Designing a minibinder against SiaC

A threonine sits at the very start of a helix, where both its hydroxyl and its backbone are available for hydrogen bonding. Beside it runs a greasy patch of isoleucine, methionine and phenylalanine, bordered by acidic side chains. This is our site on SiaC, a biofilm regulation phosphoprotein from an uncultured Tolumonas species.

Here is the target: MDHLFISATTSSPAVSFNAETGVLQMTGESYPENTFEFYHPIIHWVKEYLNTAAGKVTLQLEMPYLNTGSIKCLMDIFDLLEDAHENGQTVEVIWRYHQGNSRAQDTAEEFSEDLTFPFLIEAVACE

And here is the 76-residue binder we start from: NSAYAAAKFRRRMARLMALILRPFAALHAQGRATPEEVRRAQRITEEFQGIDPGDLDRYRRVFEQLFNLVEGIEKR

Predicted structure:
């Protein structure tokens, strides 16, 4: 299965999903003009990967701001991870937020409600 | 089973409601939400809390009202 790479823009995150290591990264603010068009290939890739992966899957997120559409699309991704977890796959999320960004921290905490796989929320120092 | 699936759907809708209220709060703090839009968001949230648990389609429809309200503010 091919890796997924998308370069960051001012309004959309960088995406680096490594099919060999199972390390999936998204970094940057997310408010694309067409949010569902941006996230469609990402969600499709994750669905396909979780159907074939045998090892641990780690989703690493550093997303300082999410618009309403991005929140919905991320929930879809977390639902895919939860389904995989219920089927016995080892999955986790590591959400990193910059210290002082209480909105990003609170958003991550709300996302983690009722998810049963490890969802780690980590503060990182500003620059 | 269908009872498990219904409960899971209701929890998902409740999580989505809570999550999209965060960008709404940010827009409101920036002065981008009108007083009428604030009152409408409040009414939608109150309606959501009162939905009959068996009316799954209403959960989805009420969520969509809040989503469209917030997204509309974001896009202008």
């Amino acid at each position: 299965m091919d890796h997924l790479f998308i370069s960051a823009t001012t309004s959309s995150p960088a995406v680096s999903f490594n099919a060999e290591t199972g390390v999936l990264q998204m970094t940057g603010e997310s408010y694309p003009e067409n949010t569902f068009e941006f996230y469609h290939p990402i969600i499709h890739w994750v669905k396909e990967y979780l159907n074939t992966a045998a090892g641990k899957v780690t989703l690493q997120l550093e997303m300082p701001y999410l618009n309403t559409g991005s929140i919905k699309c991320l929930m879809d991704i977390f639902d895919l991870l939860e389904d995989a977890h219920e089927n016995g796959q080892t999955v986790e999320v590591i959400w990193r937020y910059h210290q002082g960004n209480s909105r990003a921290q609170d958003t991550a905490e709300e996302f983690s409600e009722d998810l049963t796989f490890p969802f780690l929320i980590e503060a990182v120092a500003c620059e | 089973n269908s009872a498990y699936a219904a409960a899971k759907f209701r929890r998902r809708m409740a999580r989505l409601m809570a999550l999209i209220l965060r960008p709404f709060a940010a827009l409101h703090a920036q002065g981008r939400a009108t007083p009428e839009e604030v009152r409408r968001a409040q009414r939608i949230t109150e309606e959501f809390q009162g939905i009959d648990p068996g009316d799954l389609d209403r959960y989805r429809r009420v969520f969509e009202q809040l989503f469209n309200l917030v997204e509309g503010i974001e896009k202008r």

The structures are all models, so take every effect on binding as a prediction, with no measurement behind it.

The binder's first helix lies across the target's greasy Ile71, Met75 and Phe111 and reaches the acids around them. Its third helix meets that threonine, Thr68. Every mutation is in the binder, and each design is made from the best so far, which I'll call the working design.

We begin with A18V, L19D and A26G. The binder's Ala18 rests on the target's Glu110, Leu19 on Ile71, Glu110 and Phe111, and Ala26 just grazes Arg103. Introduce these and what you get is a steep decline in predicted binding. No reliable pose emerges. I suspect the aspartate, which brings negative charge to a greasy patch beside a glutamate.

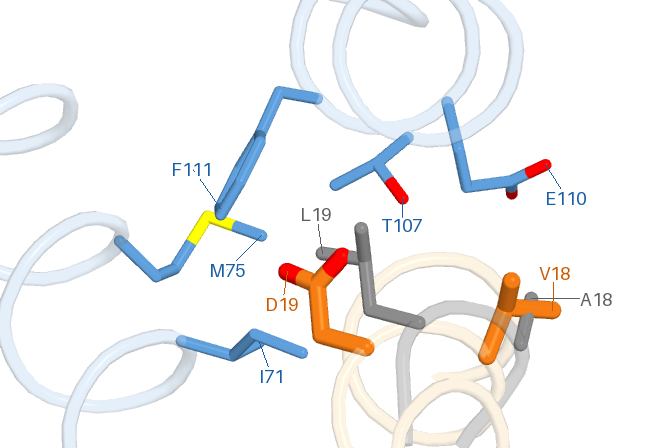
L19D and A18V are overlaid on the earlier pose near the target's Ile71, Glu110 and Phe111, with old side chains gray, new ones orange and target residues blue. Only one of the repeated predictions is pictured each time, with dashes for its possible hydrogen bonds; a bond that most other predictions lack is treated as absent in the text.

Take R15Q, R22E and F67N. The binder's Arg15 lies against the target's Met75, Glu113 and Asp114 and hydrogen-bonds to its backbone, Arg22 pairs with Glu110, and Phe67 covers Phe36, Thr68, Gly69 and Lys72. The mutations yield a binder predicted to grip far less firmly than the working design. The model cannot place it with confidence, plausibly because positive charge and aromatic packing disappear together.

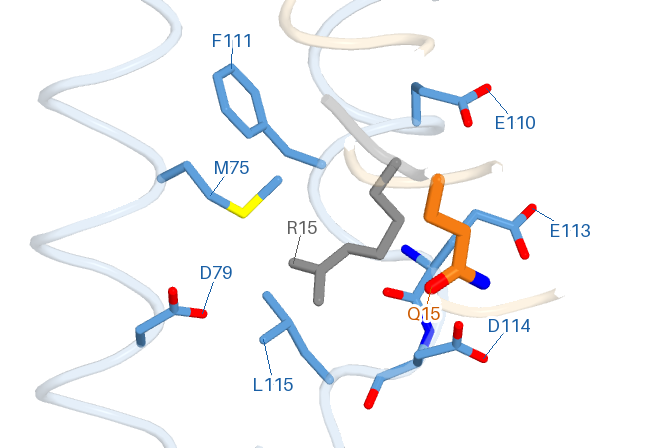
R15Q is overlaid on the earlier pose, near the target's Met75, Glu113 and Asp114.

I20N and E74S concern the target's Thr68. The binder's Ile20 packs against it, while Glu74 hydrogen-bonds to its side chain and backbone and touches Asn67. Judged against the working design, this variant's predicted hold is much looser, and its pose is uncertain. A carboxylate suits the exposed backbone amides at the start of a helix, and serine is probably too short to substitute.

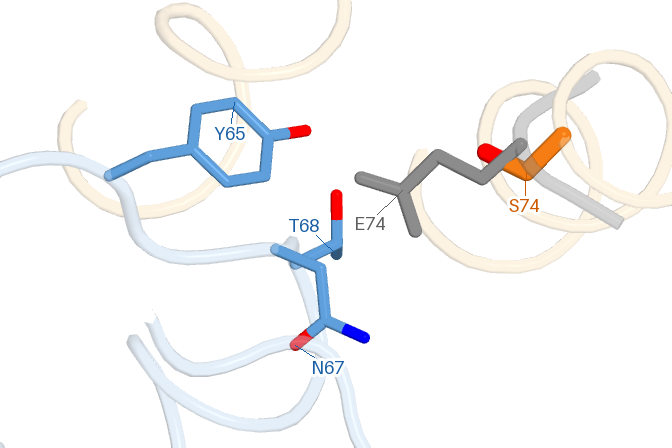
E74S is overlaid on the earlier pose, beside the target's Asn67 and Thr68.

Now consider A18T and E71I. The binder's Ala18 touches the target's Glu110, and its Glu71 has no steady partner. Make both mutations and you get an improvement in predicted binding. Thr18 stays against Glu110, while the binder's new Ile71 and neighboring Val70 both settle on the target's Thr68. That extra packing may help, though we cannot divide the credit between the mutations. This becomes the working design.

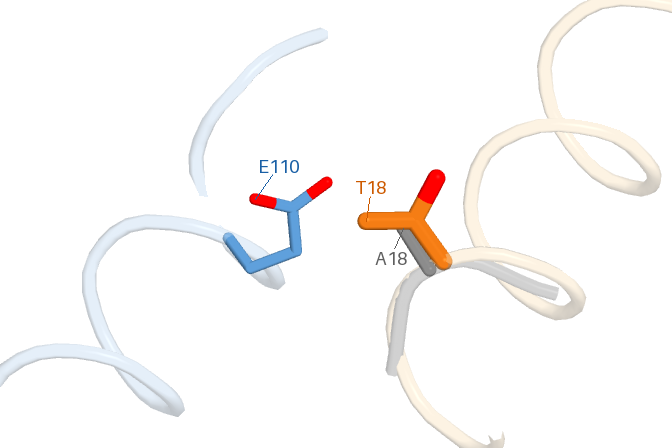
A18T is shown beside the target's Glu110.

Next come R22H and E74D. The binder's Arg22 touches the target's Asp106 and forms a salt bridge with Glu110, and Glu74 holds Thr68. The pair yields a far weaker predicted grip than the working design has. His22 only brushes the target's Arg103, and Asp74 only brushes Asn67. Aspartate keeps the charge but loses the hydrogen bonds, which suggests that reach matters at position 74.

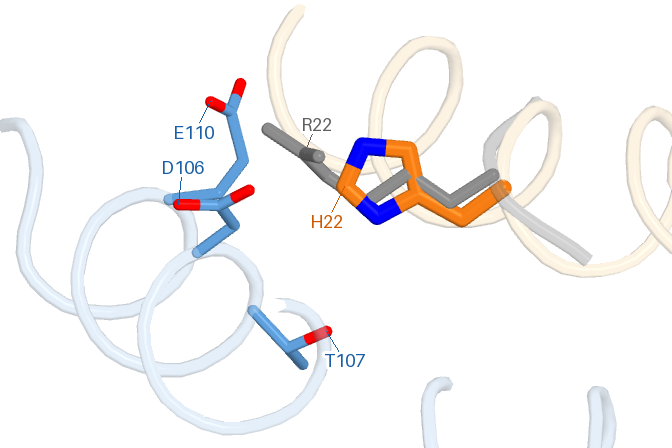
R22H is shown with the target's Asp106, Thr107 and Glu110.

We turn to R12K, R15N and E74Q. The binder's Arg12 and Arg15 both lie on the target's Met75, the former pairing with Asp79 and the latter with Glu110 and Asp114, while Glu74 bonds to Thr68. Against the working design, the modeled hold is much looser, with no dependable pose. Lysine preserves a charge, so the neutral amides at 15 and 74 are the likelier culprits.

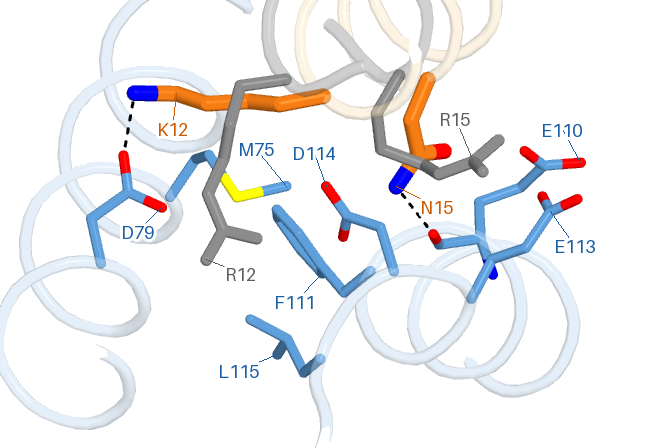
R12K and R15N are shown near the target's Met75, Asp79, Glu110 and Asp114.

With R11K, L19F and E74D, we change the binder's Arg11, which touches the target's Asp114, along with Leu19 on the greasy patch and Glu74 at Thr68. Introduce these and predicted binding falls sharply, leaving no trustworthy pose. Phenylalanine may be too bulky for the leucine's place, but the shortened acid could also be responsible.

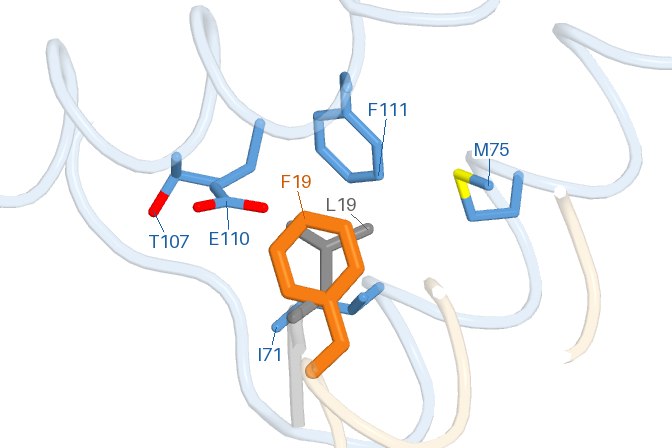
L19F is shown among the target's Ile71, Met75 and Phe111.

R11N, R15H and L19Y all lie on the first helix, where the binder's Arg11 and Arg15 meet the target's Asp114 and Leu19 meets Ile71 and Phe111. They yield a binder expected to grip much less firmly than the working design. Its placement is unresolved. Removing positive charge while adding a large ring probably suits neither the acidic rim nor the patch.

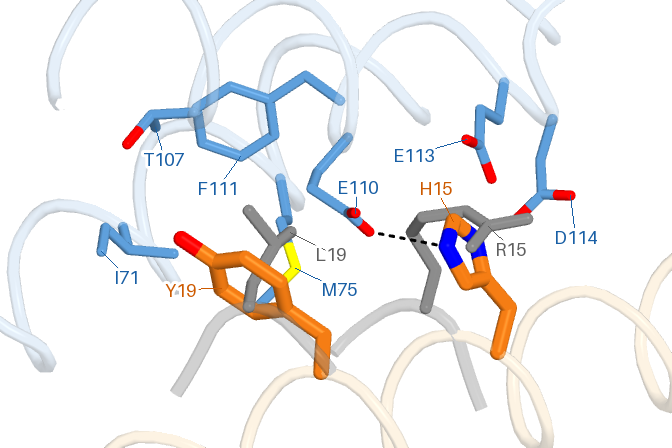
R15H and L19Y are shown near the target's Ile71, Glu110, Phe111 and Asp114.

R12H and R15H replace the binder arginines that cover the target's Met75 and pair with Asp79, Glu110 and Asp114. Judged against the working design, the predicted hold is looser. His15 still packs on Met75, touches Phe111 and bonds to the backbone of Glu110, but His12 scarcely reaches Asp79. Their salt bridges are gone, as we might expect from shorter, mostly neutral side chains.

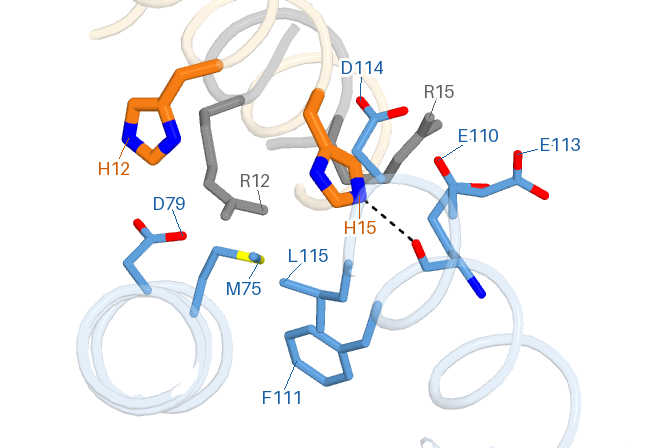
R15H and R12H are shown with the target's Met75, Asp79, Glu110 and Phe111.

R12F, R15M and L19R put hydrophobic residues where the binder's arginines meet the target's acids, and an arginine where Leu19 meets Ile71 and Phe111. Make this exchange and you get a large decline in computed binding. No convincing pose remains. The likely lesson is that charge belongs at the rim and grease in the middle.

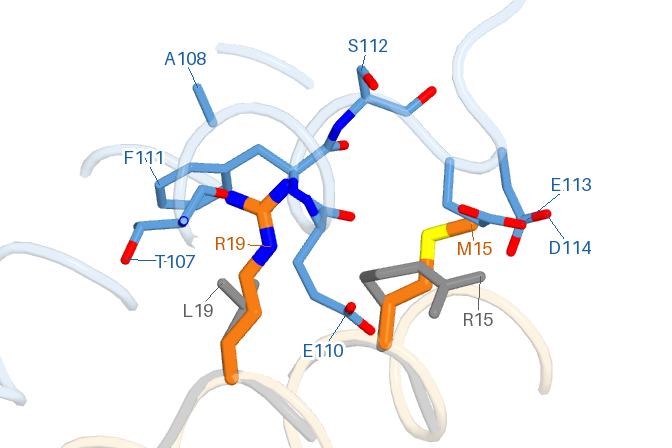
L19R and R15M are overlaid on the earlier pose, near the target's Glu110, Phe111 and Asp114.

Consider Y4H, K8A and L19Q. The binder's Tyr4 hydrogen-bonds to the target's Glu86, Lys8 pairs with Asp83 and Glu86, and Leu19 sits on the patch. The result is a binder predicted to grip far less firmly than the working design. His4 and Ala8 have no steady partners. Gln19 packs on the target's Met75, Glu110 and Phe111 and finds a backbone hydrogen bond, but leaves Ile71. Both the lost salt bridges and a polar group in the patch could be costly.

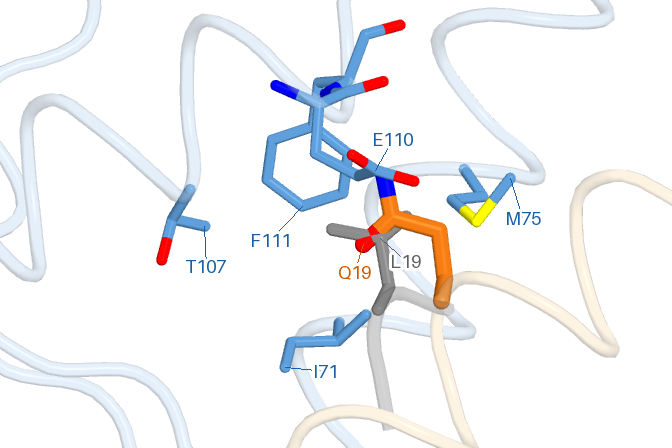
L19Q is shown with the target's Ile71, Met75, Glu110 and Phe111.

Now take R15W, I20M and F63I. The binder's Arg15 spans the target's Met75 and nearby acids, Ile20 touches Thr68, and Phe63 rests on Lys72. Relative to the working design, the predicted hold is far looser, and the pose is in doubt. Tryptophan cannot form arginine's salt bridges, although the other mutations may contribute.

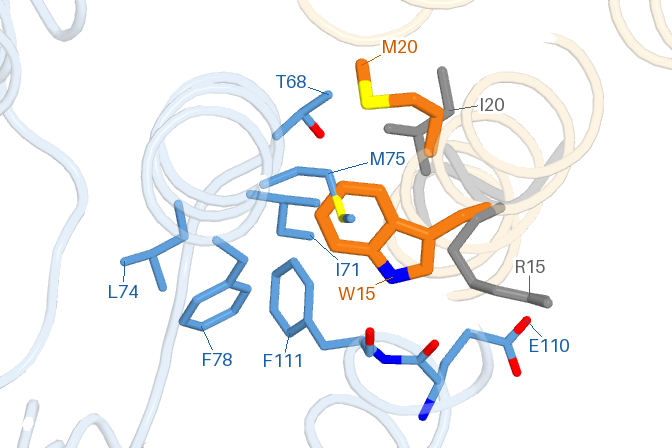
R15W and I20M are overlaid on the earlier pose, near the target's Thr68, Met75 and Phe111.

Then we have K8R, R22M and P23N. The binder's Lys8 pairs with the target's Asp83 and Glu86, Arg22 meets Asp106 and Glu110, and Pro23 touches Ile71. Introduce these and predicted binding improves. Arg8 keeps the salt bridges and adds packing on the target's Glu82. Met22 stays on Asp106 but gives up the bridge to Glu110. Asn23 hydrogen-bonds to Thr68, Arg103 and the backbone of Leu66, which proline's side chain could never do. That network is an appealing explanation, though no design isolates it. All three mutations join the working design.

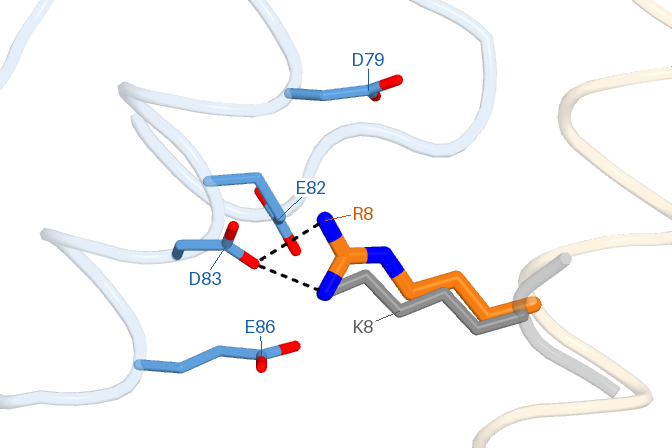
K8R is shown with the target's Glu82, Asp83 and Glu86.

Y4R, R12K and I20G alter the binder's Tyr4, bonded to the target's Glu86, Arg12, which meets Met75, Asp79 and now Leu115, and Ile20, on Thr68. They yield a binder predicted to grip about as firmly as the working design. Arg4 and Gly20 make no steady contact, while Lys12 keeps the target's Met75 and pairs with Asp76 and Asp79. Lysine seems adequate here, and the other two positions look forgiving. The working design stays.

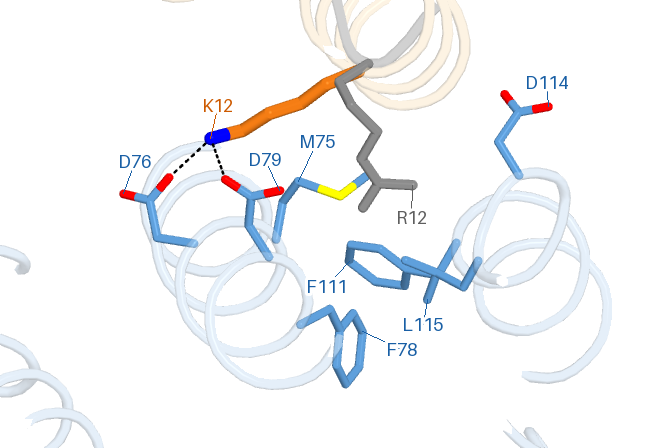
R12K is shown with the target's Met75, Asp76 and Asp79.

Look at R15E and E74Q. The binder's Arg15 packs on the target's Met75 and Glu113 and pairs with Glu110, while Glu74 holds Asn67 and Thr68. Judged against the working design, the computed hold is much looser. Glu15 still touches the target's Glu113 but sits near Asp114, where like charges presumably repel. Gln74 keeps a hydrogen bond to Thr68 yet loses the one to its backbone, so length alone seems insufficient.

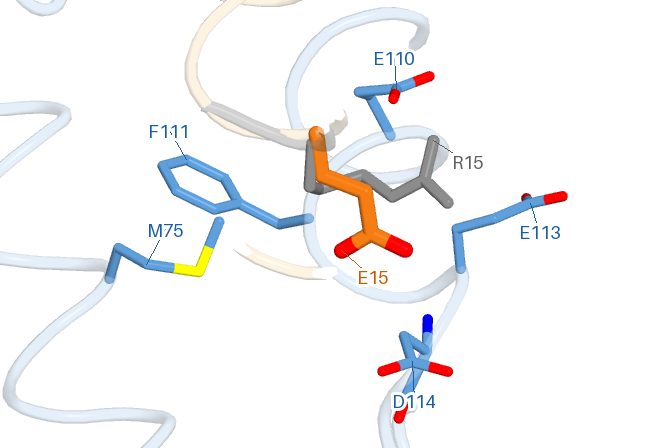
R15E is shown with the target's Glu110, Glu113 and Asp114.

R8G and R12N replace the binder's Arg8, which pairs with the target's Asp83 and Glu86, and Arg12, which pairs with Asp79. Make these and you get a decline in predicted binding. Gly8 has no steady contact, and Asn12 hydrogen-bonds to the target's Asp79 but leaves Met75 and Leu115. A neutral hydrogen bond probably cannot repay the lost charge and packing, and glycine may also loosen the helix.

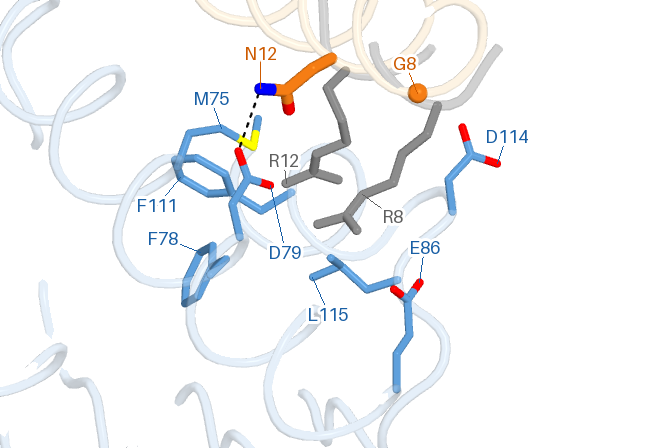
R12N and R8G are shown near the target's Met75, Asp79 and Glu86.

With T18N, L19M and E74N, we change the binder's Thr18 on the target's Glu110, Leu19 on the patch and Thr107, and Glu74 at Thr68. These yield a far weaker predicted grip than the working design's. Asn18 gains a hydrogen bond to the target's Glu110, and Met19 keeps the patch though not Thr107. Asn74 has no steady partner, which makes it my main suspect.

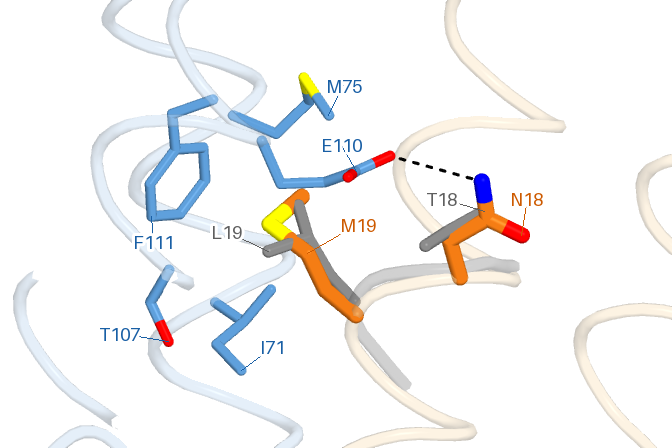
L19M and T18N are shown with the target's Ile71, Glu110 and Phe111.

Take Y4R, E64R and I71S. The binder's Tyr4 bonds to the target's Glu86, Glu64 has no steady partner, and the binder's Ile71 packs on Thr68. Against the working design, the predicted hold is neither appreciably firmer nor looser. Neither arginine finds a lasting contact, and Ser71 only skims the target's Thr68 and Gly69. The isoleucine's packing therefore looks dispensable, at least in this combination. The working design stays.

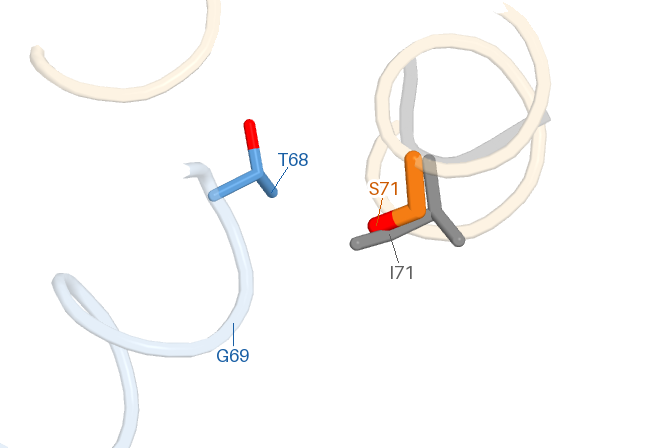
I71S is shown beside the target's Thr68 and Gly69.

The best design overall carries K8R, A18T, R22M, P23N and E71I. It is predicted to bind far better than the start, with a confidently modeled interface.

Its sequence is: NSAYAAARFRRRMARLMTLILMNFAALHAQGRATPEEVRRAQRITEEFQGIDPGDLDRYRRVFEQLFNLVIGIEKR

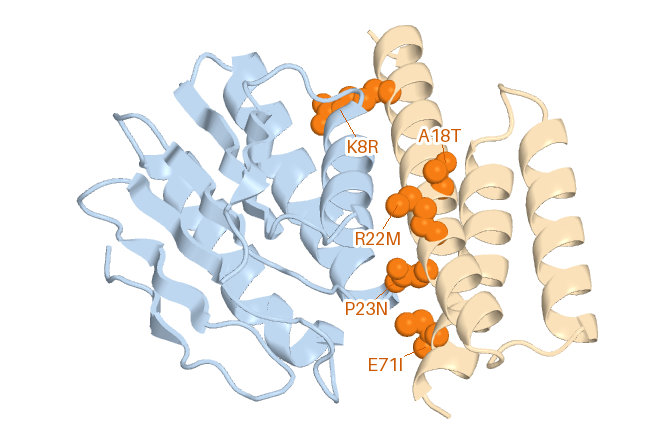
The final complex has the target in pale blue and the binder in pale orange, with side chains that differ from the start as orange spheres.

So what does this target want? Because the mutations came in groups, we are reading patterns. The predictions favor leucine at binder position 19, against the target's Ile71 and Phe111, and arginine at 15, lying over Met75 and reaching the acidic rim. They favor glutamate at 74, with the length and charge to engage both the side chain and backbone of Thr68. Every design that changed one of these three fared worse.

They also favor long, positive side chains at binder positions 8 and 12, facing the target's Asp79, Asp83 and Glu86. Asparagine at 23 and threonine at 18 belong to improved combinations, and the phenylalanines at 63 and 67 are worth keeping against the target's Lys72, on thinner evidence. Binder positions 4, 20, 64 and 71 appear more tolerant, and 22 can do without its charge. What the predictions advise against is charge, polarity or large rings at 19, neutral or acidic residues at 15, and anything shorter or uncharged at 74.